Designing a nanobody against a Micromonospora carrier domain

The target is a carrier domain-containing protein from unclassified Micromonospora: MNTEKHEQLGDPVTTNEPVREPGTVVRDVVAAAWRDALRVERVGDDDNFFRLGGDSLTAARLAAALRTALDVRVPMSAVFEHPTVAELAAALRAEHGPALDETAEQYLTVLGYSDADTASILGRLE

The starting nanobody, numbered sequentially rather than by an antibody scheme: DVQLVESGGGLVQPGGSLRLSCAASGRTVSKYTMGWFRQAPGKAREFVVAILASGISIDAVSLEGRFTISRDNAKNTVYLQINSLRPEDTAVYYCASQTEDDDYFSDYPSDYAYWGQGTLVTVSS

Co-folded model of the target and the binder:
């Protein structure tokens, strides 16, 4: 009977974290920004922003969210040219290089204060 | 080369309305993202509302839709309509313009290159 030992709140995040591929954290940040801009609970990497109900106004709000999260500049044309999470994340990472991963990790750590929405960050929720 | 001149500030009562103007020279307001920011005494400059070259406008959610931006391209002028004024709206209001003509929204003051001198709005109780 070993499963009753559950880690409680307050444990330091000093354990080993999952190894992440380059660019996956940027994708997670983009997905979070999409969920916020579109007011949806879930977004797949290949879902099309505009098929999920996105429009020019929500694309502008997405750009603002990404400016806050990643310190990147996303004109409206970039959202139209890269209308999926995977495409936009790849484009941003190609433009800004590997340093963007570190910015994304820091932002996801901040989001972790609010709950487990970013299950791929800092362990446990898998 | 680029100049933005705000006007229309003054003393108003709570619940009132006010329209601010921003006359631009040295660039065409319809080609760039134009924004309004404000700064209350002792506080950081805060985003109010912006209009993109495409005509889309985005306001600060915390302001509850009381602030509306518009532009008159023939006069090369941007306007800020402020409704249902509250004492906490007391601030210097600044007009600002971005550098690029690529239809980019930002609520960060550092993304705007050109600024007016500001016009004071005082809402007295």

Every structure and binding outcome here is computed, not measured.

1. If we make Leu52Val/Ile56Leu in the binder, do we lose affinity? Yes, predicted affinity falls relative to the starting design, which stays as the reference, our best design so far. In CDR2, position 52 still grazes target Met76 and position 56 still rests on target Ser56, so the contacts do not explain the loss.

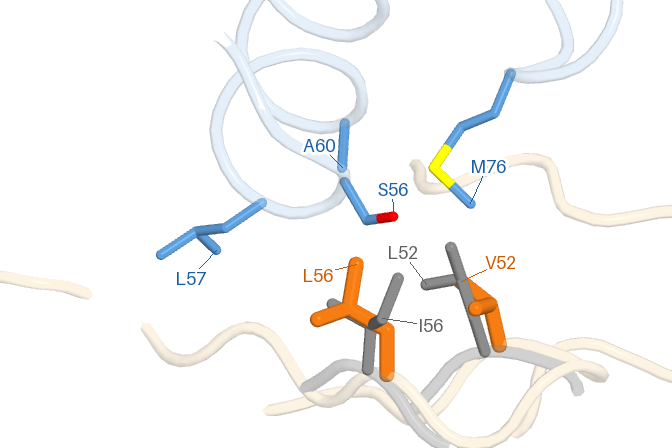
Leu52Val/Ile56Leu near target Ser56, Leu57, Ala60 and Met76, with old side chains gray, new ones orange and target residues blue. The close-ups each come from a single predicted structure, whose polar contacts are dashed; the text goes by what most predictions agree on, which may be fewer bonds.

2. Would Leu52Val/Ile56Leu/Tyr108Leu hurt how this binder sticks to the target? Yes, it is predicted to hurt. In CDR3, Leu108 keeps tyrosine's packing against target Arg67 but neither packs against nor hydrogen-bonds to target Thr68. Binder Tyr104 loses target Pro75, and binder Ser110 its hydrogen bond to Arg67. Leu56 takes over target Met76 from position 52, and binder Asp59 gains a backbone hydrogen bond to target Arg61, apparently too little compensation.

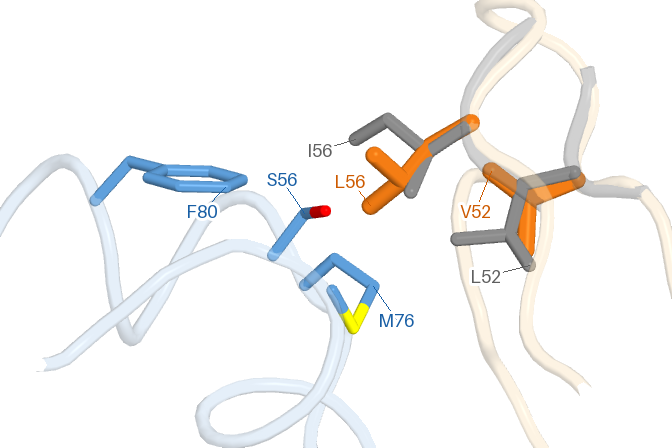
Leu52Val/Ile56Leu near target Ser56, Met76 and Phe80, with the old binder laid onto the new pose.

3. Is the Asp103Arg/Ala113Asp variant a stronger binder than the reference? No, it is predicted to be far weaker. Binder Asp103 lies against target Met76, their backbones hydrogen-bonded, while Ala113 has no lasting target contact. The variant cannot be placed reliably, and we cannot tell which replacement is responsible.

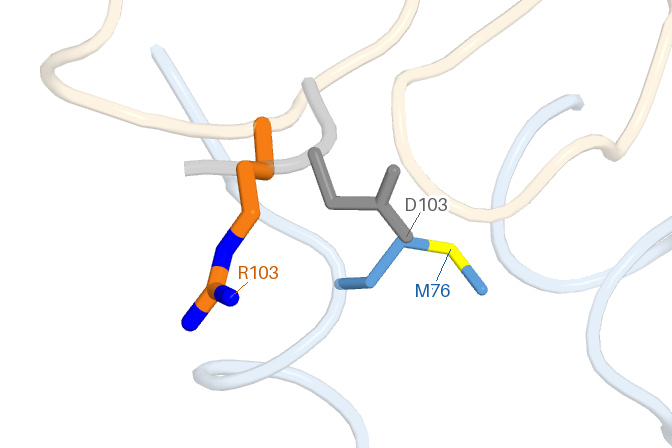
Asp103Arg beside target Met76, laid onto the reference pose.

4. If the reference acquires Glu100Tyr/Asp102Glu/Tyr108Phe, which way does binding move? Downward, most likely. Tyr100 still meets target Arg73, and Glu102 keeps the salt bridge to it but loses target Pro75. Phe108 covers target Arg67 and Thr68 yet lacks the hydroxyl that bonds to Thr68. Either loss could matter.

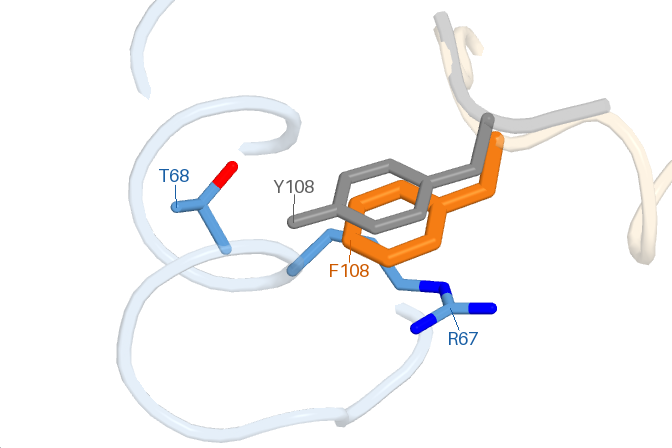
Tyr108Phe beside target Arg67 and Thr68.

5. Do we lose affinity with Leu52Tyr/Tyr104Gln/Asp107Phe? Yes, predicted affinity falls sharply, and no dependable pose emerges. Binder Leu52 and Asp107 only brush target Met76 and Ala64, respectively, whereas Tyr104 spans the target loop at Arg73, Val74 and Pro75. Losing that broad ring is a plausible cause, though two bulky side chains arrive as well.

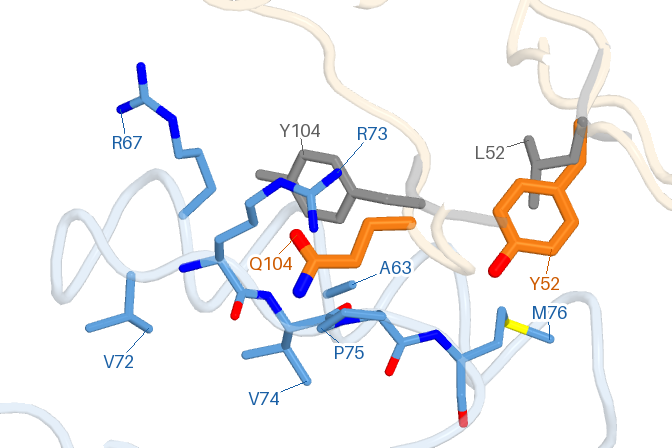
Tyr104Gln and Leu52Tyr laid onto the reference pose, near target Arg73, Val74, Pro75 and Met76.

6. Would Ser57Val/Phe105Asn hurt the binder's grip? Yes, it is predicted to hurt badly, leaving the binder's placement uncertain. Binder Ser57 hardly reaches target Leu57, but Phe105 lies over target Ala60 and Ala64. These small helical residues offer a nonpolar surface that probably suits a ring better than a short, polar amide.

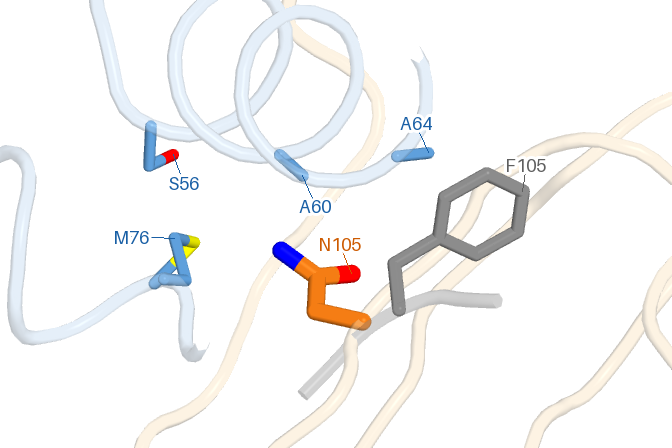
Phe105Asn near target Ser56, Ala60, Ala64 and Met76.

7. Does Asp102Asn/Asp111Leu bind more strongly than the reference? No, far more weakly, by prediction. Binder Asp102 and Asp111 form salt bridges with target Arg73 and Arg67, respectively. Both replacements remove a negative charge, which may be why no convincing complex forms, but their effects cannot be separated.

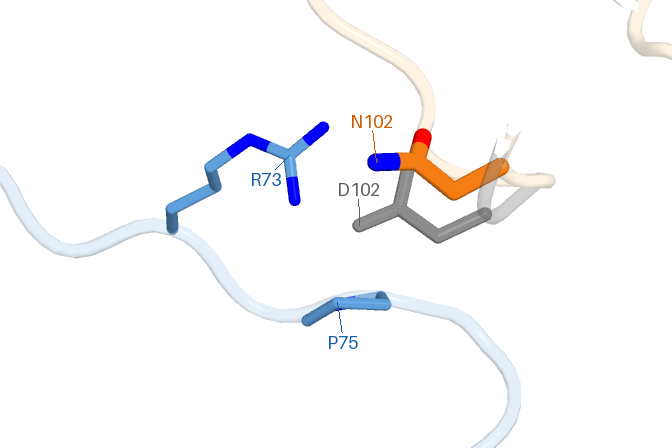
Asp102Asn laid onto the reference pose, beside target Arg73 and Pro75.

8. Suppose the reference takes on Asp102Glu/Tyr104Gln/Asp107Glu: where does binding go? Steeply downward, most likely, with no trustworthy pose. The binder acids near target Arg73 and Ala64 lengthen but keep their charge, so suspicion falls again on removing Tyr104's ring from the target loop.

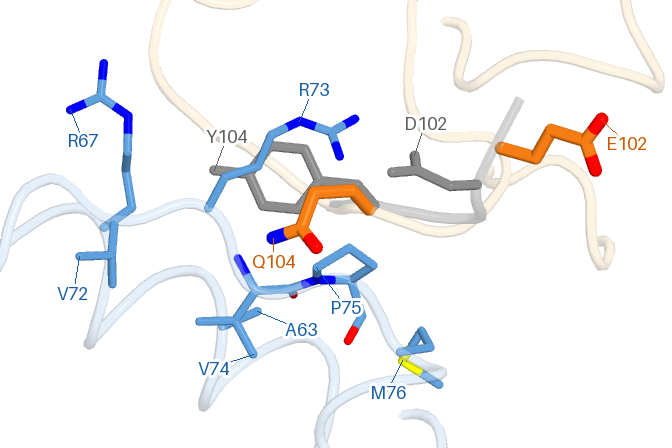
Tyr104Gln and Asp102Glu laid onto the reference pose, near target Arg73, Val74, Pro75 and Met76.

9. If we make Asp103Arg/Asp107Glu/Tyr108Leu, do we lose affinity? No, we are predicted to gain it, and this variant becomes the reference. Arg103 keeps the backbone hydrogen bond with target Met76, which needs no particular side chain. Glu107 skims target Ala64, and Leu108 sits against target Arg67 and Thr68 without tyrosine's hydrogen bond. Binder Leu52 now packs against Met76 in place of position 103, while target Arg61 gains packing from binder Ile58 and a backbone hydrogen bond from Asp59. These CDR2 gains seem to outweigh losing binder Asp102's salt bridge to target Arg73 and binder Ser110's hydrogen bond to Arg67. Each replacement also appears in an earlier losing step, so the combination seems to matter.

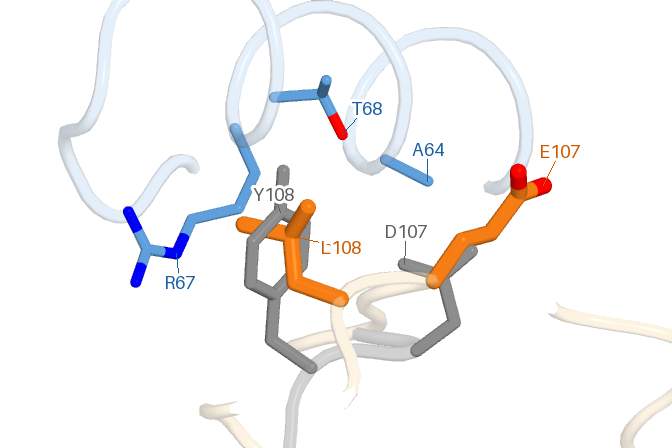
Tyr108Leu and Asp107Glu near target Ala64, Arg67 and Thr68.

10. Would Asp59Glu/Leu108Phe hurt binding? Yes, the expected damage is large, and the pose becomes unreliable. Binder Asp59 holds target Arg61 by a salt bridge as well as a backbone hydrogen bond, and Leu108 fits against target Arg67 and Thr68. A longer acid or a wider ring may spoil that geometry.

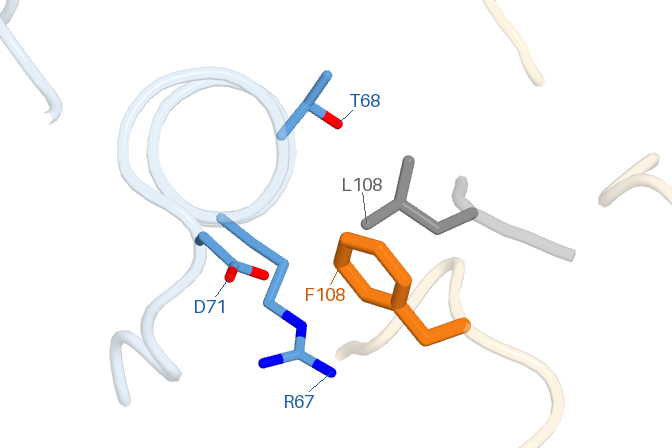
Leu108Phe near target Arg67, Thr68 and Asp71.

11. Is Leu108Ile/Asp111Glu a stronger binder than the reference? No, it is modelled as much weaker. Ile108, branched nearer its backbone, retains target Arg67 but loses Thr68. Glu111 bridges to target Arg73 in addition to Arg67, so an extra salt bridge does not guarantee a better prediction.

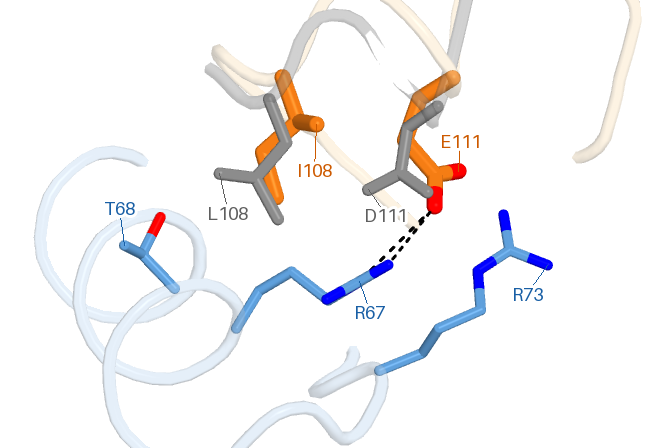
Leu108Ile/Asp111Glu near target Arg67, Thr68 and Arg73.

12. Were the reference to acquire Ile56Ser/Leu108Glu, which way would binding move? Far downward, most likely. The small serine gives up isoleucine's packing against target Ser56 and Leu57. Glu108 still touches target Arg67 but exchanges packing for a hydrogen bond at Thr68. Lost nonpolar contact at either site is a reasonable explanation.

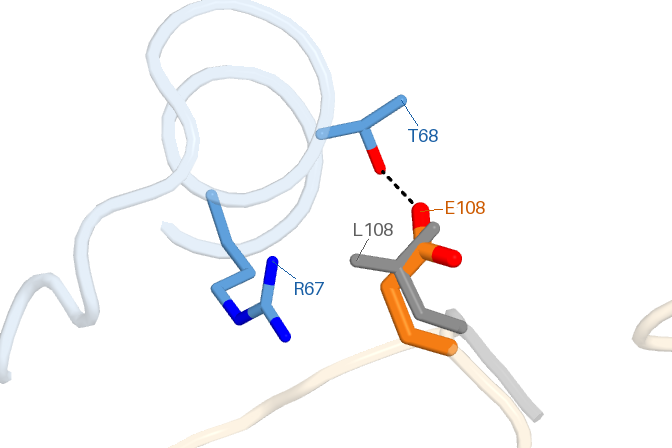
Leu108Glu beside target Arg67 and Thr68.

13. Does Ile58Met/Tyr104Phe cost us affinity? Yes, computed affinity drops greatly, and the pose shifts. Met58 adds target Ala60 and Ala64 to Leu57 and Arg61, while binder Ile56 reaches target Met76 and binder Val61 reaches target Arg61. CDR3 appears to pay for this: Phe104 loses target Val74 and Pro75, binder Phe105 loses target Ala64, and binder Leu108 loses target Thr68.

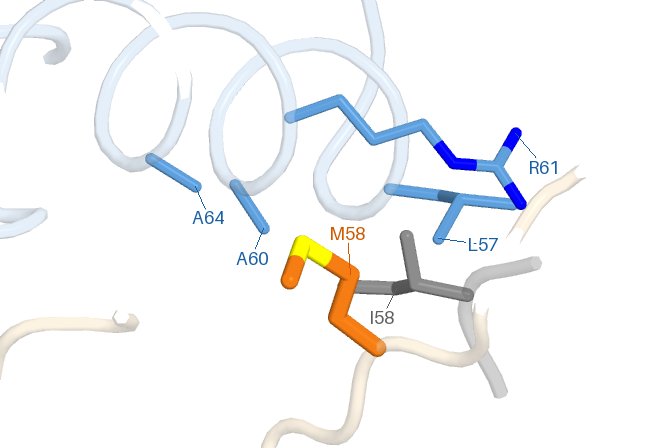
Ile58Met near target Leu57, Ala60, Arg61 and Ala64.

14. Would Arg103Asp/Asp111Glu hurt how the binder sticks? Yes, severely, according to the prediction, which finds no settled pose. Aspartate at 103 makes the backbone bond to target Met76 in the starting design, and glutamate at 111 preserves the charge facing target Arg67, so the contacts offer no clear cause. Asp111Glu is shared with step 11, hinting that length matters there.

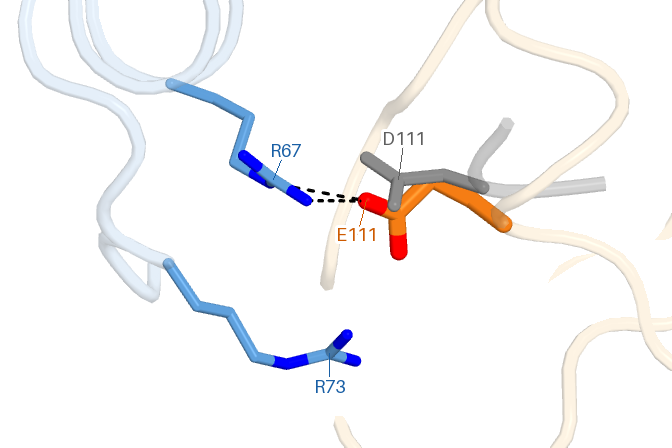
Asp111Glu near target Arg67 and Arg73.

15. Is the Leu52Val/Ile56Leu variant stronger than the present reference? Yes, it is predicted to be stronger, and both replacements are carried forward. Val52 keeps the packing against target Met76, Leu56 keeps target Ser56 and Leu57, and the binder's framework Val61 now meets target Arg61. The same pair loses in step 1; perhaps it helps only once CDR2 is more closely engaged, as it is after step 9.

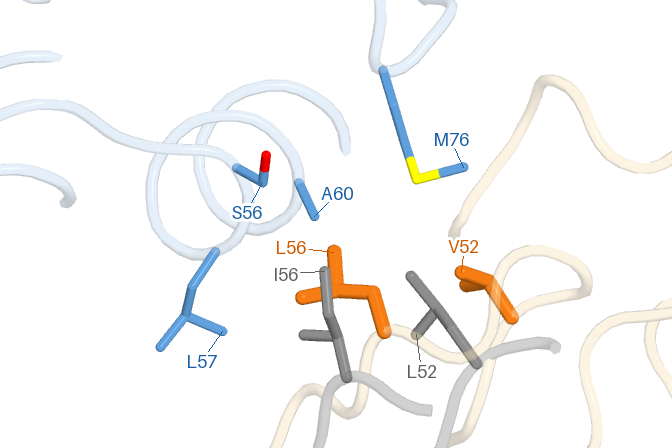
Leu52Val/Ile56Leu near target Ser56, Leu57, Ala60 and Met76.

16. If the reference picks up Leu56Asn/Tyr104Arg/Ser106Gly, where does binding head? Sharply downward, most likely, with no credible complex. Binder Leu56, on target Ser56 and Leu57, turns polar, and the ring on target Arg73, Val74 and Pro75 becomes a positive charge that Arg73 may repel. Binder Ser106 only grazes target Ala64 and Arg67, though glycine could loosen CDR3.

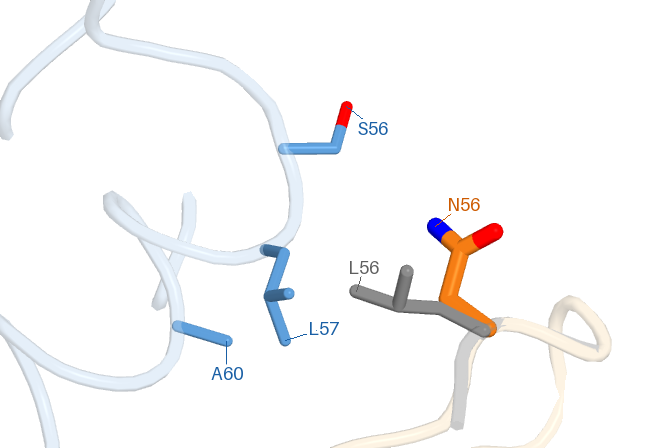
Leu56Asn laid onto the reference pose, near target Ser56, Leu57 and Ala60.

17. If we make Leu56Thr/Ser57Tyr/Glu100Leu, do we lose affinity? Yes, predicted affinity falls a long way, and the pose is unresolved. Threonine may be too short and polar to replace leucine against target Ser56 and Leu57. Binder Ser57 scarcely meets target Leu57 and binder Glu100 has no stable contact, but added bulk or lost charge could contribute.

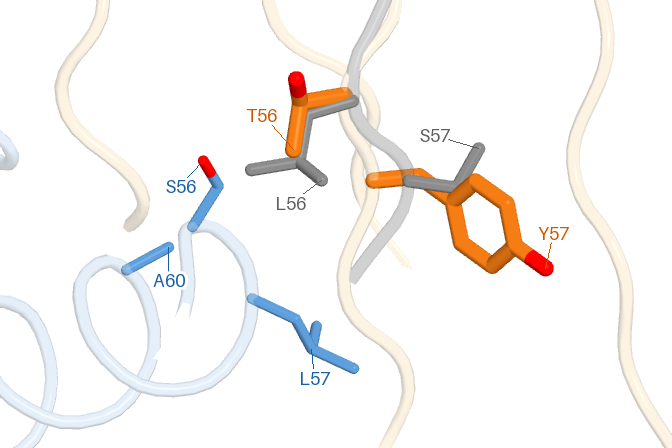
Leu56Thr/Ser57Tyr laid onto the reference pose, near target Ser56, Leu57 and Ala60.

The best design comes from step 15 and carries Leu52Val/Ile56Leu/Asp103Arg/Asp107Glu/Tyr108Leu. Its interface is confidently modelled, and it is predicted to bind far better than the start.

Its sequence: DVQLVESGGGLVQPGGSLRLSCAASGRTVSKYTMGWFRQAPGKAREFVVAIVASGLSIDAVSLEGRFTISRDNAKNTVYLQINSLRPEDTAVYYCASQTEDDRYFSELPSDYAYWGQGTLVTVSS

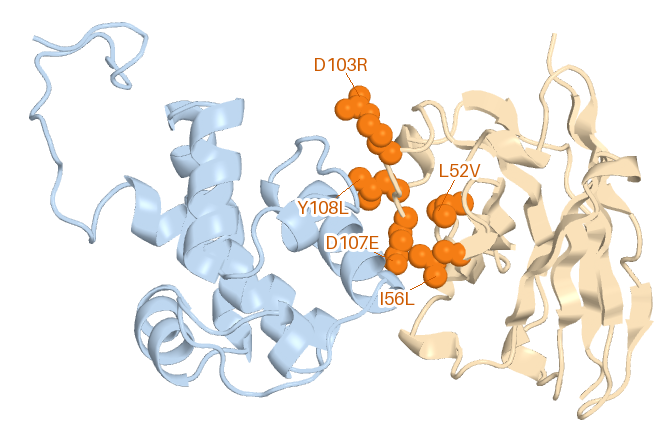
The final complex, with the target pale blue, the binder pale orange and side chains that differ from the start as orange spheres.

What, then, does this target want? In CDR2, the predictions favor aliphatic side chains: Val52 on target Met76, Leu56 on target Ser56 and Leu57, and Ile58 on target Leu57, Ala60 and Arg61. They favor short acids at binder positions 59 and 111, paired with target Arg61 and Arg67. In CDR3, they favor tyrosine at 104 across target Arg73 to Pro75, phenylalanine at 105 over target Ala60, Ala64 and Met76, and leucine at 108 on target Arg67 and Thr68. That leucine succeeds alongside binder Arg103, backbone-bonded to target Met76, and binder Glu107, resting on target Ala64.

The predictions disfavor variants that put polar residues at binder positions 56 or 105, replace Tyr104, lengthen either short acid, or exchange Leu108 once it is in place. Because every step changes several residues, these preferences are inferences, and a replacement that loses in one background may win in another.